A lone tryptophan, set in a helix among leucines, valines and charged side chains, was the landmark of this site on QsdR, a TetR-type regulatory protein from Actinomycetes. The starting design was a three-helix minibinder of 66 residues. Structures were computed, not measured, and every effect on binding was a prediction drawn from the modelled interface.

Target sequence, possibly one domain of the protein: MRDLAGDLGVSRATLHRWVGSRDHLLSEILWAETSAVLDNVSYAGRGGDGIAEAIGAFVRTVNASEPFRAFLRREPERALRLLTTKASLVQSRTIEKVQALLSAEAAAGRLASPLPVADLAYLLVRVGESFIYTDAITGEEPNAEKALVAAKMLLRGR

Starting binder: MSRRLRRRFRRAIKDAVRSIVRRERRDRGDPGDDEDDARIADEAADYLMDLFDDPVTQEFIAAFSQ

Backbone model:
């Protein structure tokens, strides 16, 4: 009754502490629904072009997510705080995944950057988000193809 | 809510909780196995679906229908 999976001894109070809040749970669900695209091995071995395609595919996946779009339309300020700041793990996890892609290509000599890989990862995520949260910021429609183009420009620049 | 939509949302909660449970048990130095984490998540999903019965969560659930 108060314990989940009785013999495993996880109380409902412990579950609440681990889950934290409704918003945190929703952010974990959105992360789970959208992050798998960044694990696609087809981006590997292609230098900056593969990473730009990964960014474009990620933005396309997020923009096609009806739960994400509903959250952003309903509570844009809360969604921005939760999904693009330290209020949840979504932003840091996204940056870490992009950094892993960049690190692998740089180690193999297929990518060179004047920025440290961690800073480039942060910048690429923020560039992608320009085309995720566009409607909440400027009122224009989000556009994943622009995210792809912008990422290509950034990864081919000096 | 449709039976299909309810199952999709429940699975999403279960997967998210499974990830949370795995991380928290590892951080405590008590890593269970995958089946134990899955059992906890399965029961937690039923509980959390009943607990988070607010209008925002209802709209979030409805959005899974596409």
């Amino acid at each position: 009754m108060r314990d989940l999976a009785g013999d495993l001894g996880v109380s409902r109070a412990t579950l609440h502490r681990w889950v934290g809040s409704r918003d945190h749970l929703l952010s974990e669900i959105l992360w789970a629904e959208t992050s798998a695209v960044l694990d696609n091995v087809s981006y590997a071995g292609r230098g900056g072009d593969g990473i730009a395609e990964a960014i474009g595919a990620f933005v396309r996946t997020v923009n096609a997510s009806e739960p994400f779009r509903a959250f952003l339309r309903r509570e844009p300020e809360r969604a921005l705080r939760l999904l693009t700041t330290k209020a949840s793990l979504v932003q840091s996890r996204t940056i870490e995944k992009v950094q892993a892609l960049l690190s692998a290509e740089a180690a193999a000599g297929r990518l060179a950057s004047p920025l440290p890989v961690a800073d480039l990862a942060y910048l690429l995520v923020r560039v992608g988000e320009s085309f995720i949260y566009t409607d909440a910021i400027t009122g224009e429609e989000p556009n994943a193809e622009k995210a792809l183009v912008a990422a290509k420009m950034l990864l081919r620049g000096r | 809510m449709s039976r299909r939509l309810r199952r999709r949302f429940r699975r999403a909660i279960k997967d998210a909780v499974r990830s949370i449970v795995r991380r928290e048990r590892r951080d405590r130095g008590d890593p269970g196995d995958d089946e134990d984490d899955a059992r906890i998540a399965d029961e937690a999903a039923d509980y959390l679906m009943d607990l988070f019965d607010d209008p925002v969560t209802q709209e979030f659930i409805a959005a899974f229908s596409q």

Each variant was built on, and compared with, the best design so far, called the baseline.

The first variant, R to V at position 39, was predicted to be tolerated, with no real change. In the binder's second helix, R39 had touched target A5 and L8 and formed a salt bridge with D7. Valine kept only the L8 contact, suggesting that the salt bridge contributed little. The baseline stayed.

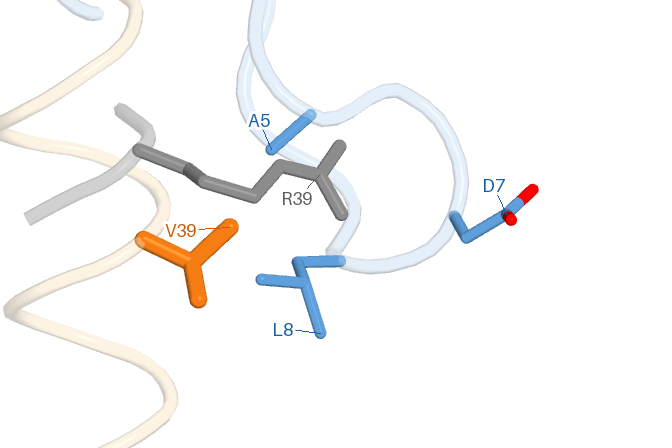
R to V at position 39 near target A5, D7 and L8, with the old side chain gray, the new one orange and target residues blue. Dashes in these pictures mark polar contacts in a single prediction; the text follows the consensus of the predictions, so the two can differ.

With A to Y at position 12, the modelled interaction got much weaker. This first-helix alanine had only grazed target I29, and the variant could not be placed reliably. A light contact evidently did not promise room for an aromatic ring.

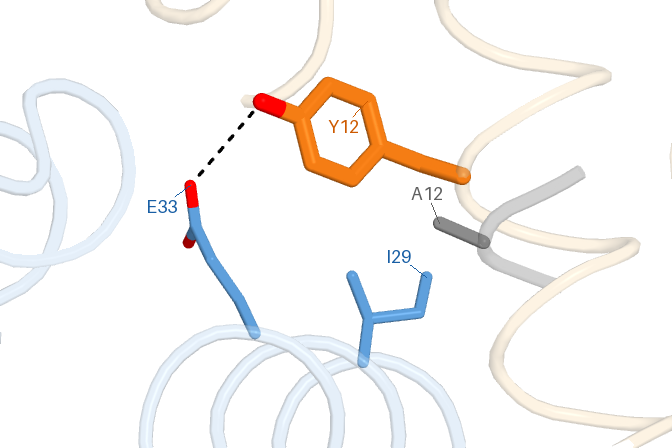
A to Y at position 12, with target I29 and E33.

A to K at position 63 underperformed in silico by a wide margin. From the third helix, A63 had rested against target E66 and P67. The lysine variant had no dependable pose, perhaps because so close an approach suited a short side chain.

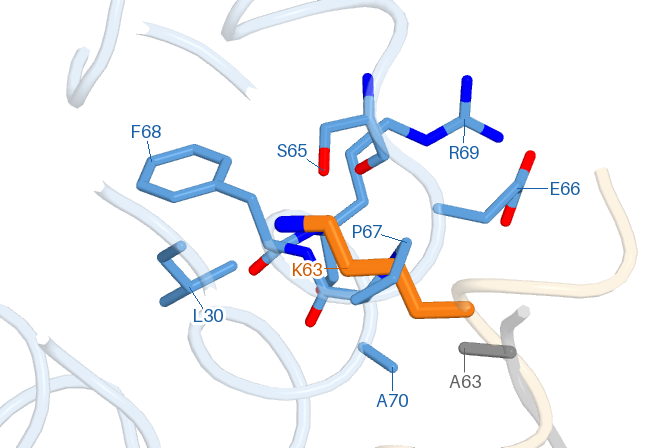
A to K at position 63, laid onto the baseline pose, with target L30 and S65 through A70.

Together, R to F at position 25, F to M at position 52 and F to W at position 60 were predicted to be severely damaging. Binder R25 had lain against the target's tryptophan, W18, loop residue F52 against R22 and L25, and F60 against L26, I29, L30 and P67. The binding mode became uncertain, and no single edit could be blamed.

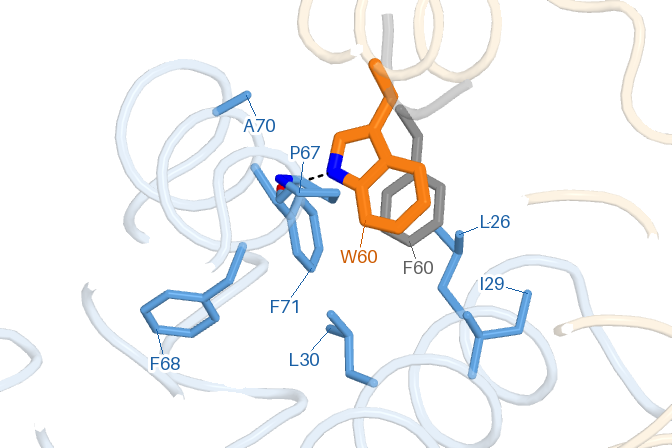
F to W at position 60, with target L26, I29, L30, P67, F68, A70 and F71.

The modelled interaction got weaker with I to F at position 40. The second-helix isoleucine had nestled against target L8 and V10. Phenylalanine was hydrophobic too, but gave no convincing complex, so shape probably mattered here.

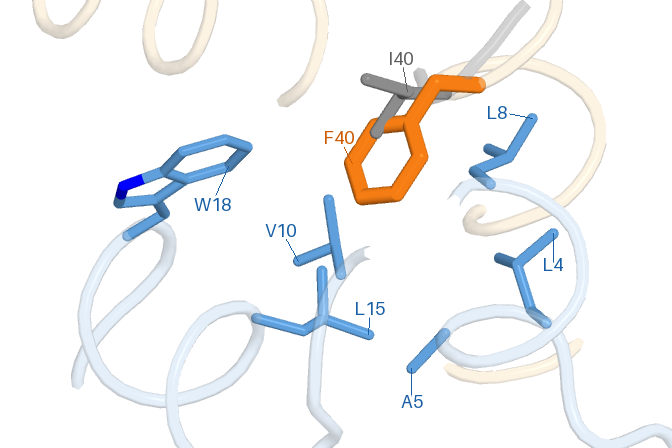
I to F at position 40, with target L4, A5, L8, V10, L15 and W18.

T to I at position 57 was predicted to be highly damaging. Binder T57, in the third helix, had merely brushed target R22, and the variant's placement was unresolved. That faint contact did not explain so large a loss.

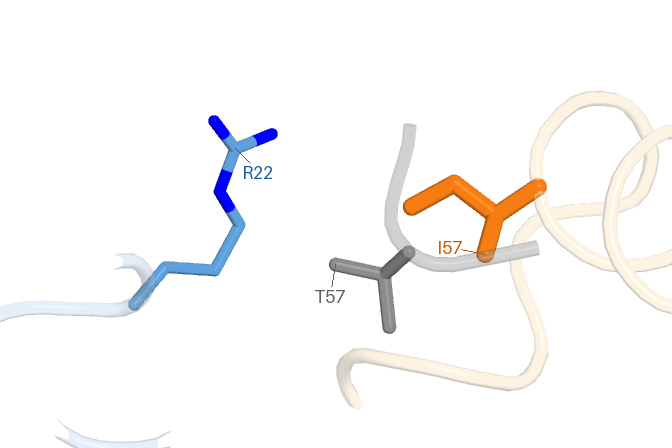
T to I at position 57, laid onto the baseline pose, with target R22.

A variant with Y to E at position 47 and F to Y at both positions 60 and 64 underperformed in silico. Binder Y47 had touched target R12, L15 and H16, hydrogen bonding to the histidine. F60 had occupied its hydrophobic patch, with F64 alongside on target I29, E33 and P67. No reliable pose emerged. Burying new hydroxyls might have been costly, but the edits were not separated.

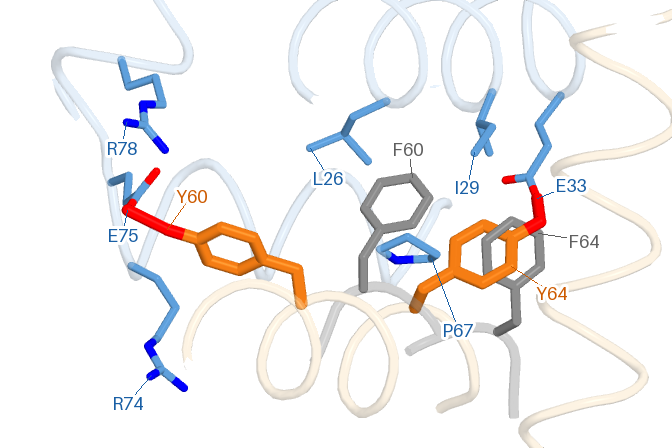
F to Y at positions 60 and 64, with target L26, I29, E33, P67, R74, E75 and R78.

S to R at position 19 made the modelled interaction much stronger. The first-helix serine had made no lasting target contact, whereas arginine reached far enough to hydrogen bond to the backbone of target E28. Elsewhere, binder I20 gained target H24, F52 gained L26, and the backbone of L51 hydrogen bonded to R22. Binder R39 let go of target D7 and L8, and V56 of R22. The benefit may therefore have come partly from a resettling of the whole interface. This variant became the baseline.

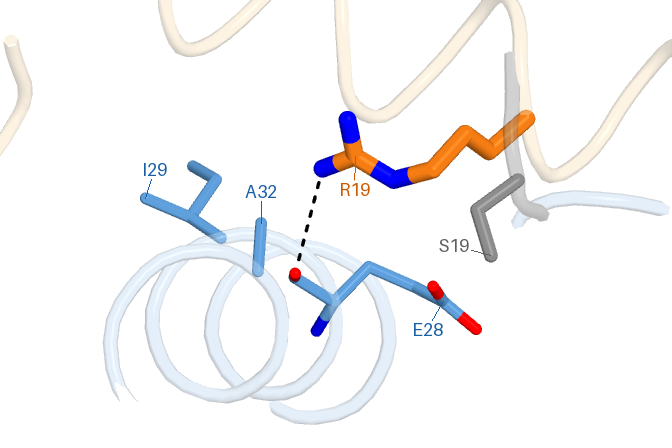
S to R at position 19, with target E28, I29 and A32.

Combining V to H at position 56, I to W at position 61 and A to I at position 63 underperformed badly in silico. Along the third helix, V56 had skimmed target F71, I61 had met L26 and I29, and A63 had met P67. All three side chains grew, so crowding was a plausible reason why no trustworthy pose was found.

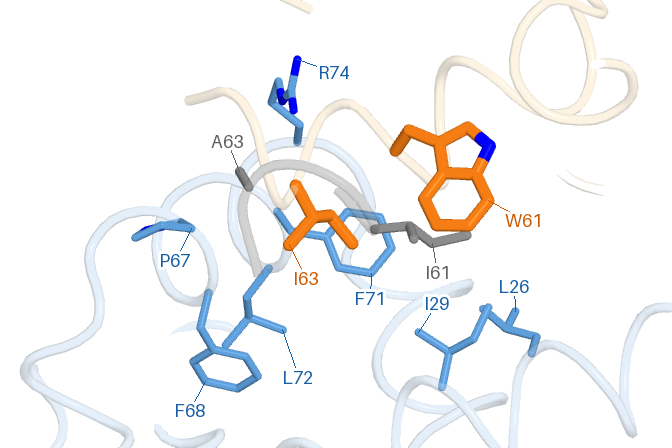
A to I at position 63 and I to W at position 61, laid onto the baseline pose, with target L26, I29, P67, F68, F71, L72 and R74.

R to K at position 23, A to V at position 44 and F to V at position 60 were jointly predicted to be very damaging. Binder R23 had formed a salt bridge with target E28, close to the like-charged R93. A44 had touched target L15, and F60 had by then settled on L30 and F71. The complex became ill-defined, with the cause open among a changed charged group, a bulkier residue and a smaller one.

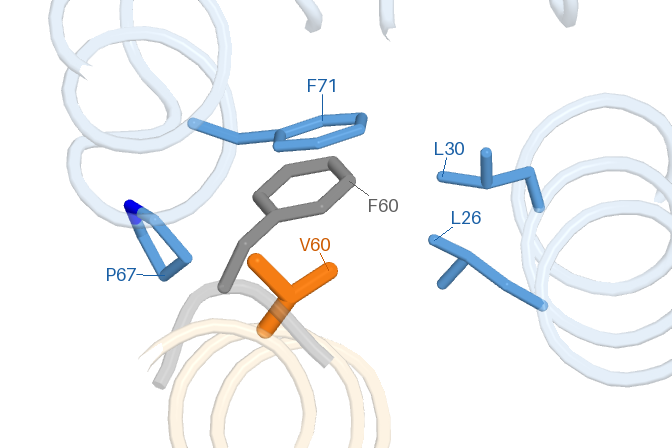
F to V at position 60, with target L26, L30, P67 and F71.

I to A at position 20 left the modelled interaction far weaker. From the first helix, I20 had spanned target W18, V19, H24 and E28. Trimming it to a methyl group left the pose in doubt, which suggested that it was a hydrophobic anchor.

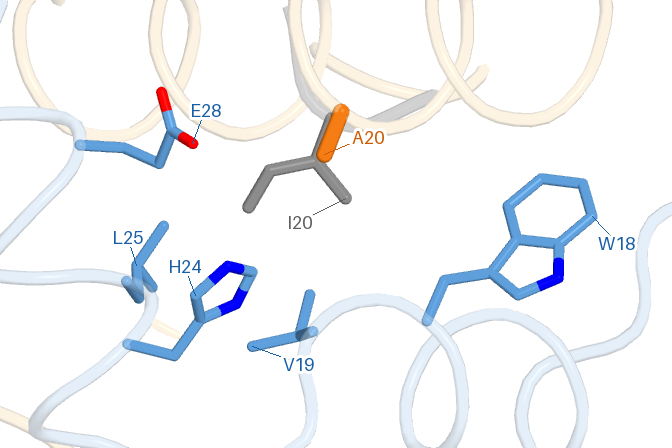
I to A at position 20, laid onto the baseline pose, with target W18, V19, H24, L25 and E28.

The variant carrying I to T at position 13, R to E at position 19 and L to F at position 48 underperformed in silico. Binder I13 had leaned on target L25, while threonine only grazed L25 and I29. Glutamate at position 19 lost the hydrogen bond to the target's E28 backbone, to which it could not donate. Meanwhile, F48 extended the leucine's contact with target L15 to H16, V19 and L25. Any benefit from that ring was apparently outweighed, perhaps by the loss of the helpful arginine.

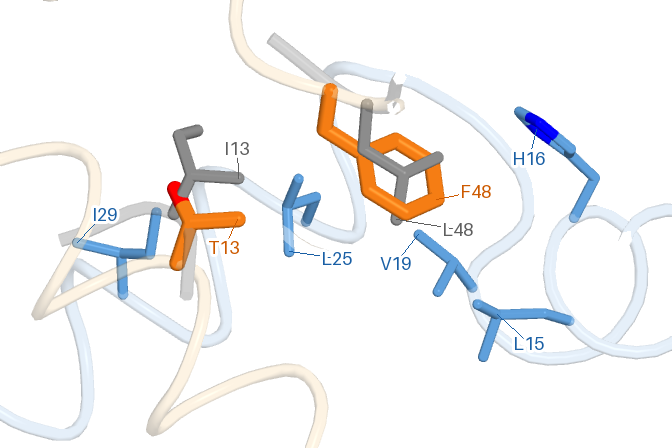
L to F at position 48 and I to T at position 13, with target L15, H16, V19, L25 and I29.

R to M at position 25, F to E at position 52 and V to K at position 56 together weakened the modelled interaction sharply. Binder R25 had contacted target W18, F52 had covered R22, L25 and L26, and V56 had lightly touched F71. No credible pose remained. Placing charges beside hydrophobic residues was one possible cause, though none was tested alone.

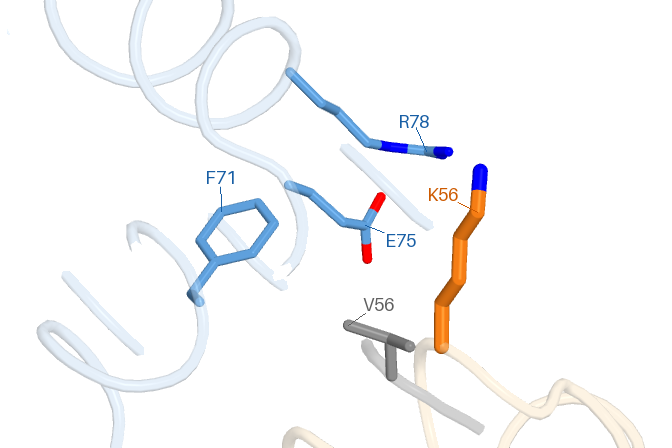
V to K at position 56, with target F71, E75 and R78.

F to L at position 60 outperformed the baseline in silico by a large margin. Phenylalanine had sat against target L30 and F71, whereas leucine sat against F68 and F71. Binder F64 traded target F68 for I29, R39 regained its salt bridge with D7, and I13 left L25. Leucine probably fitted between the target's rings better than another ring did. Tryptophan, tyrosine and valine had all appeared here in losing variants, but always with other edits. L60 was carried forward.

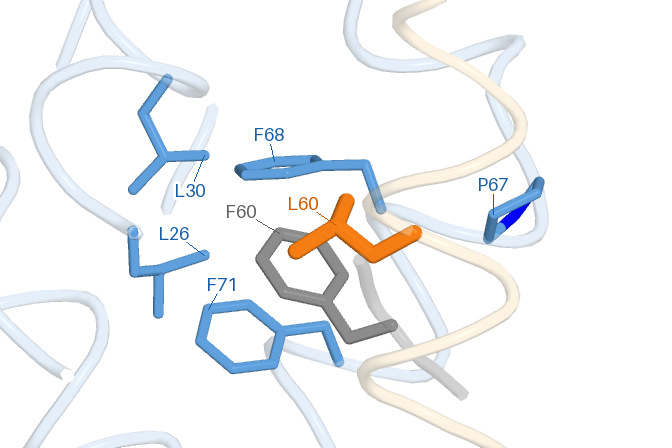
F to L at position 60, with target L26, L30, P67, F68 and F71.

The set of Y to E at position 47, L to Y at position 48 and A to S at position 63 was predicted to be advantageous. Binder Y47 had been resting on target L4 and R12, and glutamate instead formed a salt bridge with R12. L48 had only skimmed target L15, H16, V19 and L25, while tyrosine pressed against them all and hydrogen bonded to the side chain and backbone of H16. S63 stayed small and kept target P67. Binder V17 gained target L15, although I20 lost H24 and R19 lost its hydrogen bond, which thus seemed dispensable in this setting.

No edit could be credited alone, especially as E47 had also featured in a losing variant. All three entered the baseline.

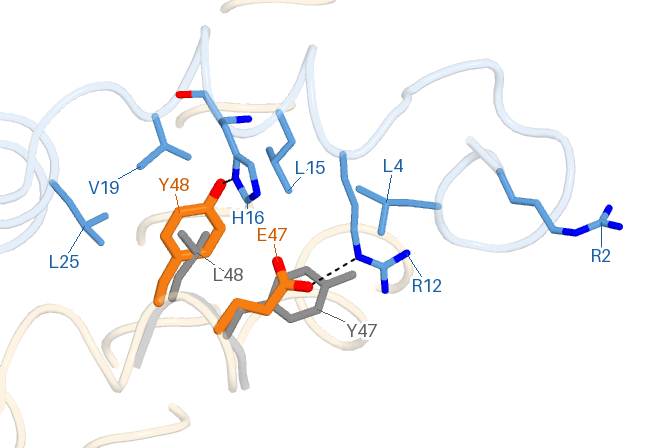
L to Y at position 48 and Y to E at position 47, with target R2, L4, R12, L15, H16, V19 and L25.

E to A at position 24 left the modelled interaction essentially unchanged. Both side chains touched target W18 from the first helix, so the carboxylate seemed to add little. The edit was not kept.

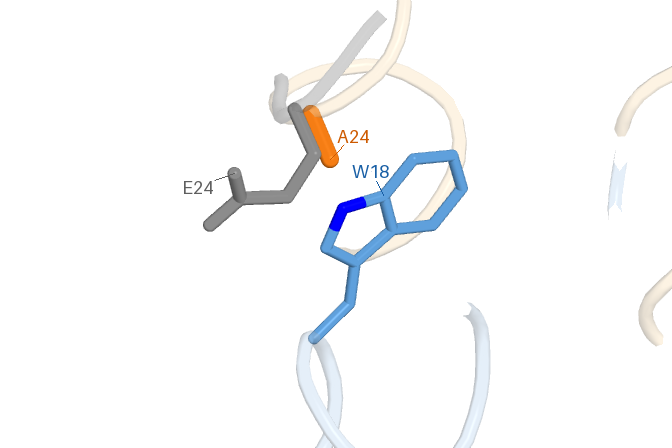
E to A at position 24, with target W18.

The best design overall carried R19, E47, Y48, L60 and S63. It had a confidently modelled interface and far outperformed the starting binder in silico.

Final binder: MSRRLRRRFRRAIKDAVRRIVRRERRDRGDPGDDEDDARIADEAADEYMDLFDDPVTQELIASFSQ

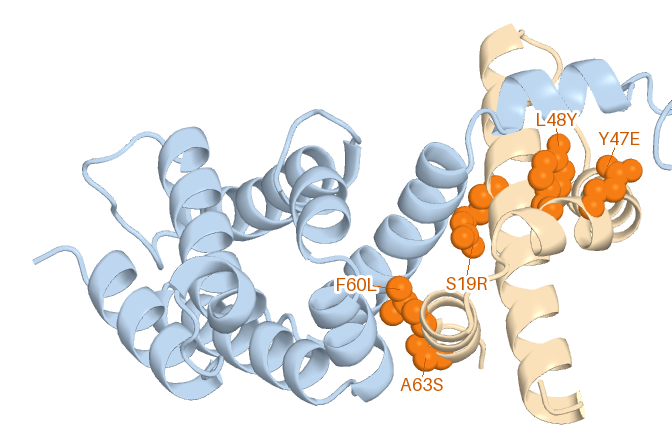
The whole final complex, with the target pale blue, the binder pale orange and the side chains that differ from the start as orange spheres.

The predictions favored well-fitted hydrophobic side chains at the heart of this interface: binder I20 against target W18 and V19, I40 against L4, L8 and V10, and L60 against F68 and F71. Binder F52, I61 and F64 covered the target's L25, L26, I29 and L30, though they were never edited singly. Among polar residues, the models preferred arginine at binder position 19, finally resting on target A32, and retained R23 opposite target E28. They also favored, as a set, an acid at position 47 facing target R12, a tyrosine at 48 able to pack and hydrogen bond at target H16, and a small residue at 63 beside target P67.

Binder positions 24 and 39 each accepted a smaller, uncharged side chain. The predictions argued against shrinking I20, placing aromatic rings at positions 12 or 40, putting isoleucine at 57, or giving position 63 a long side chain.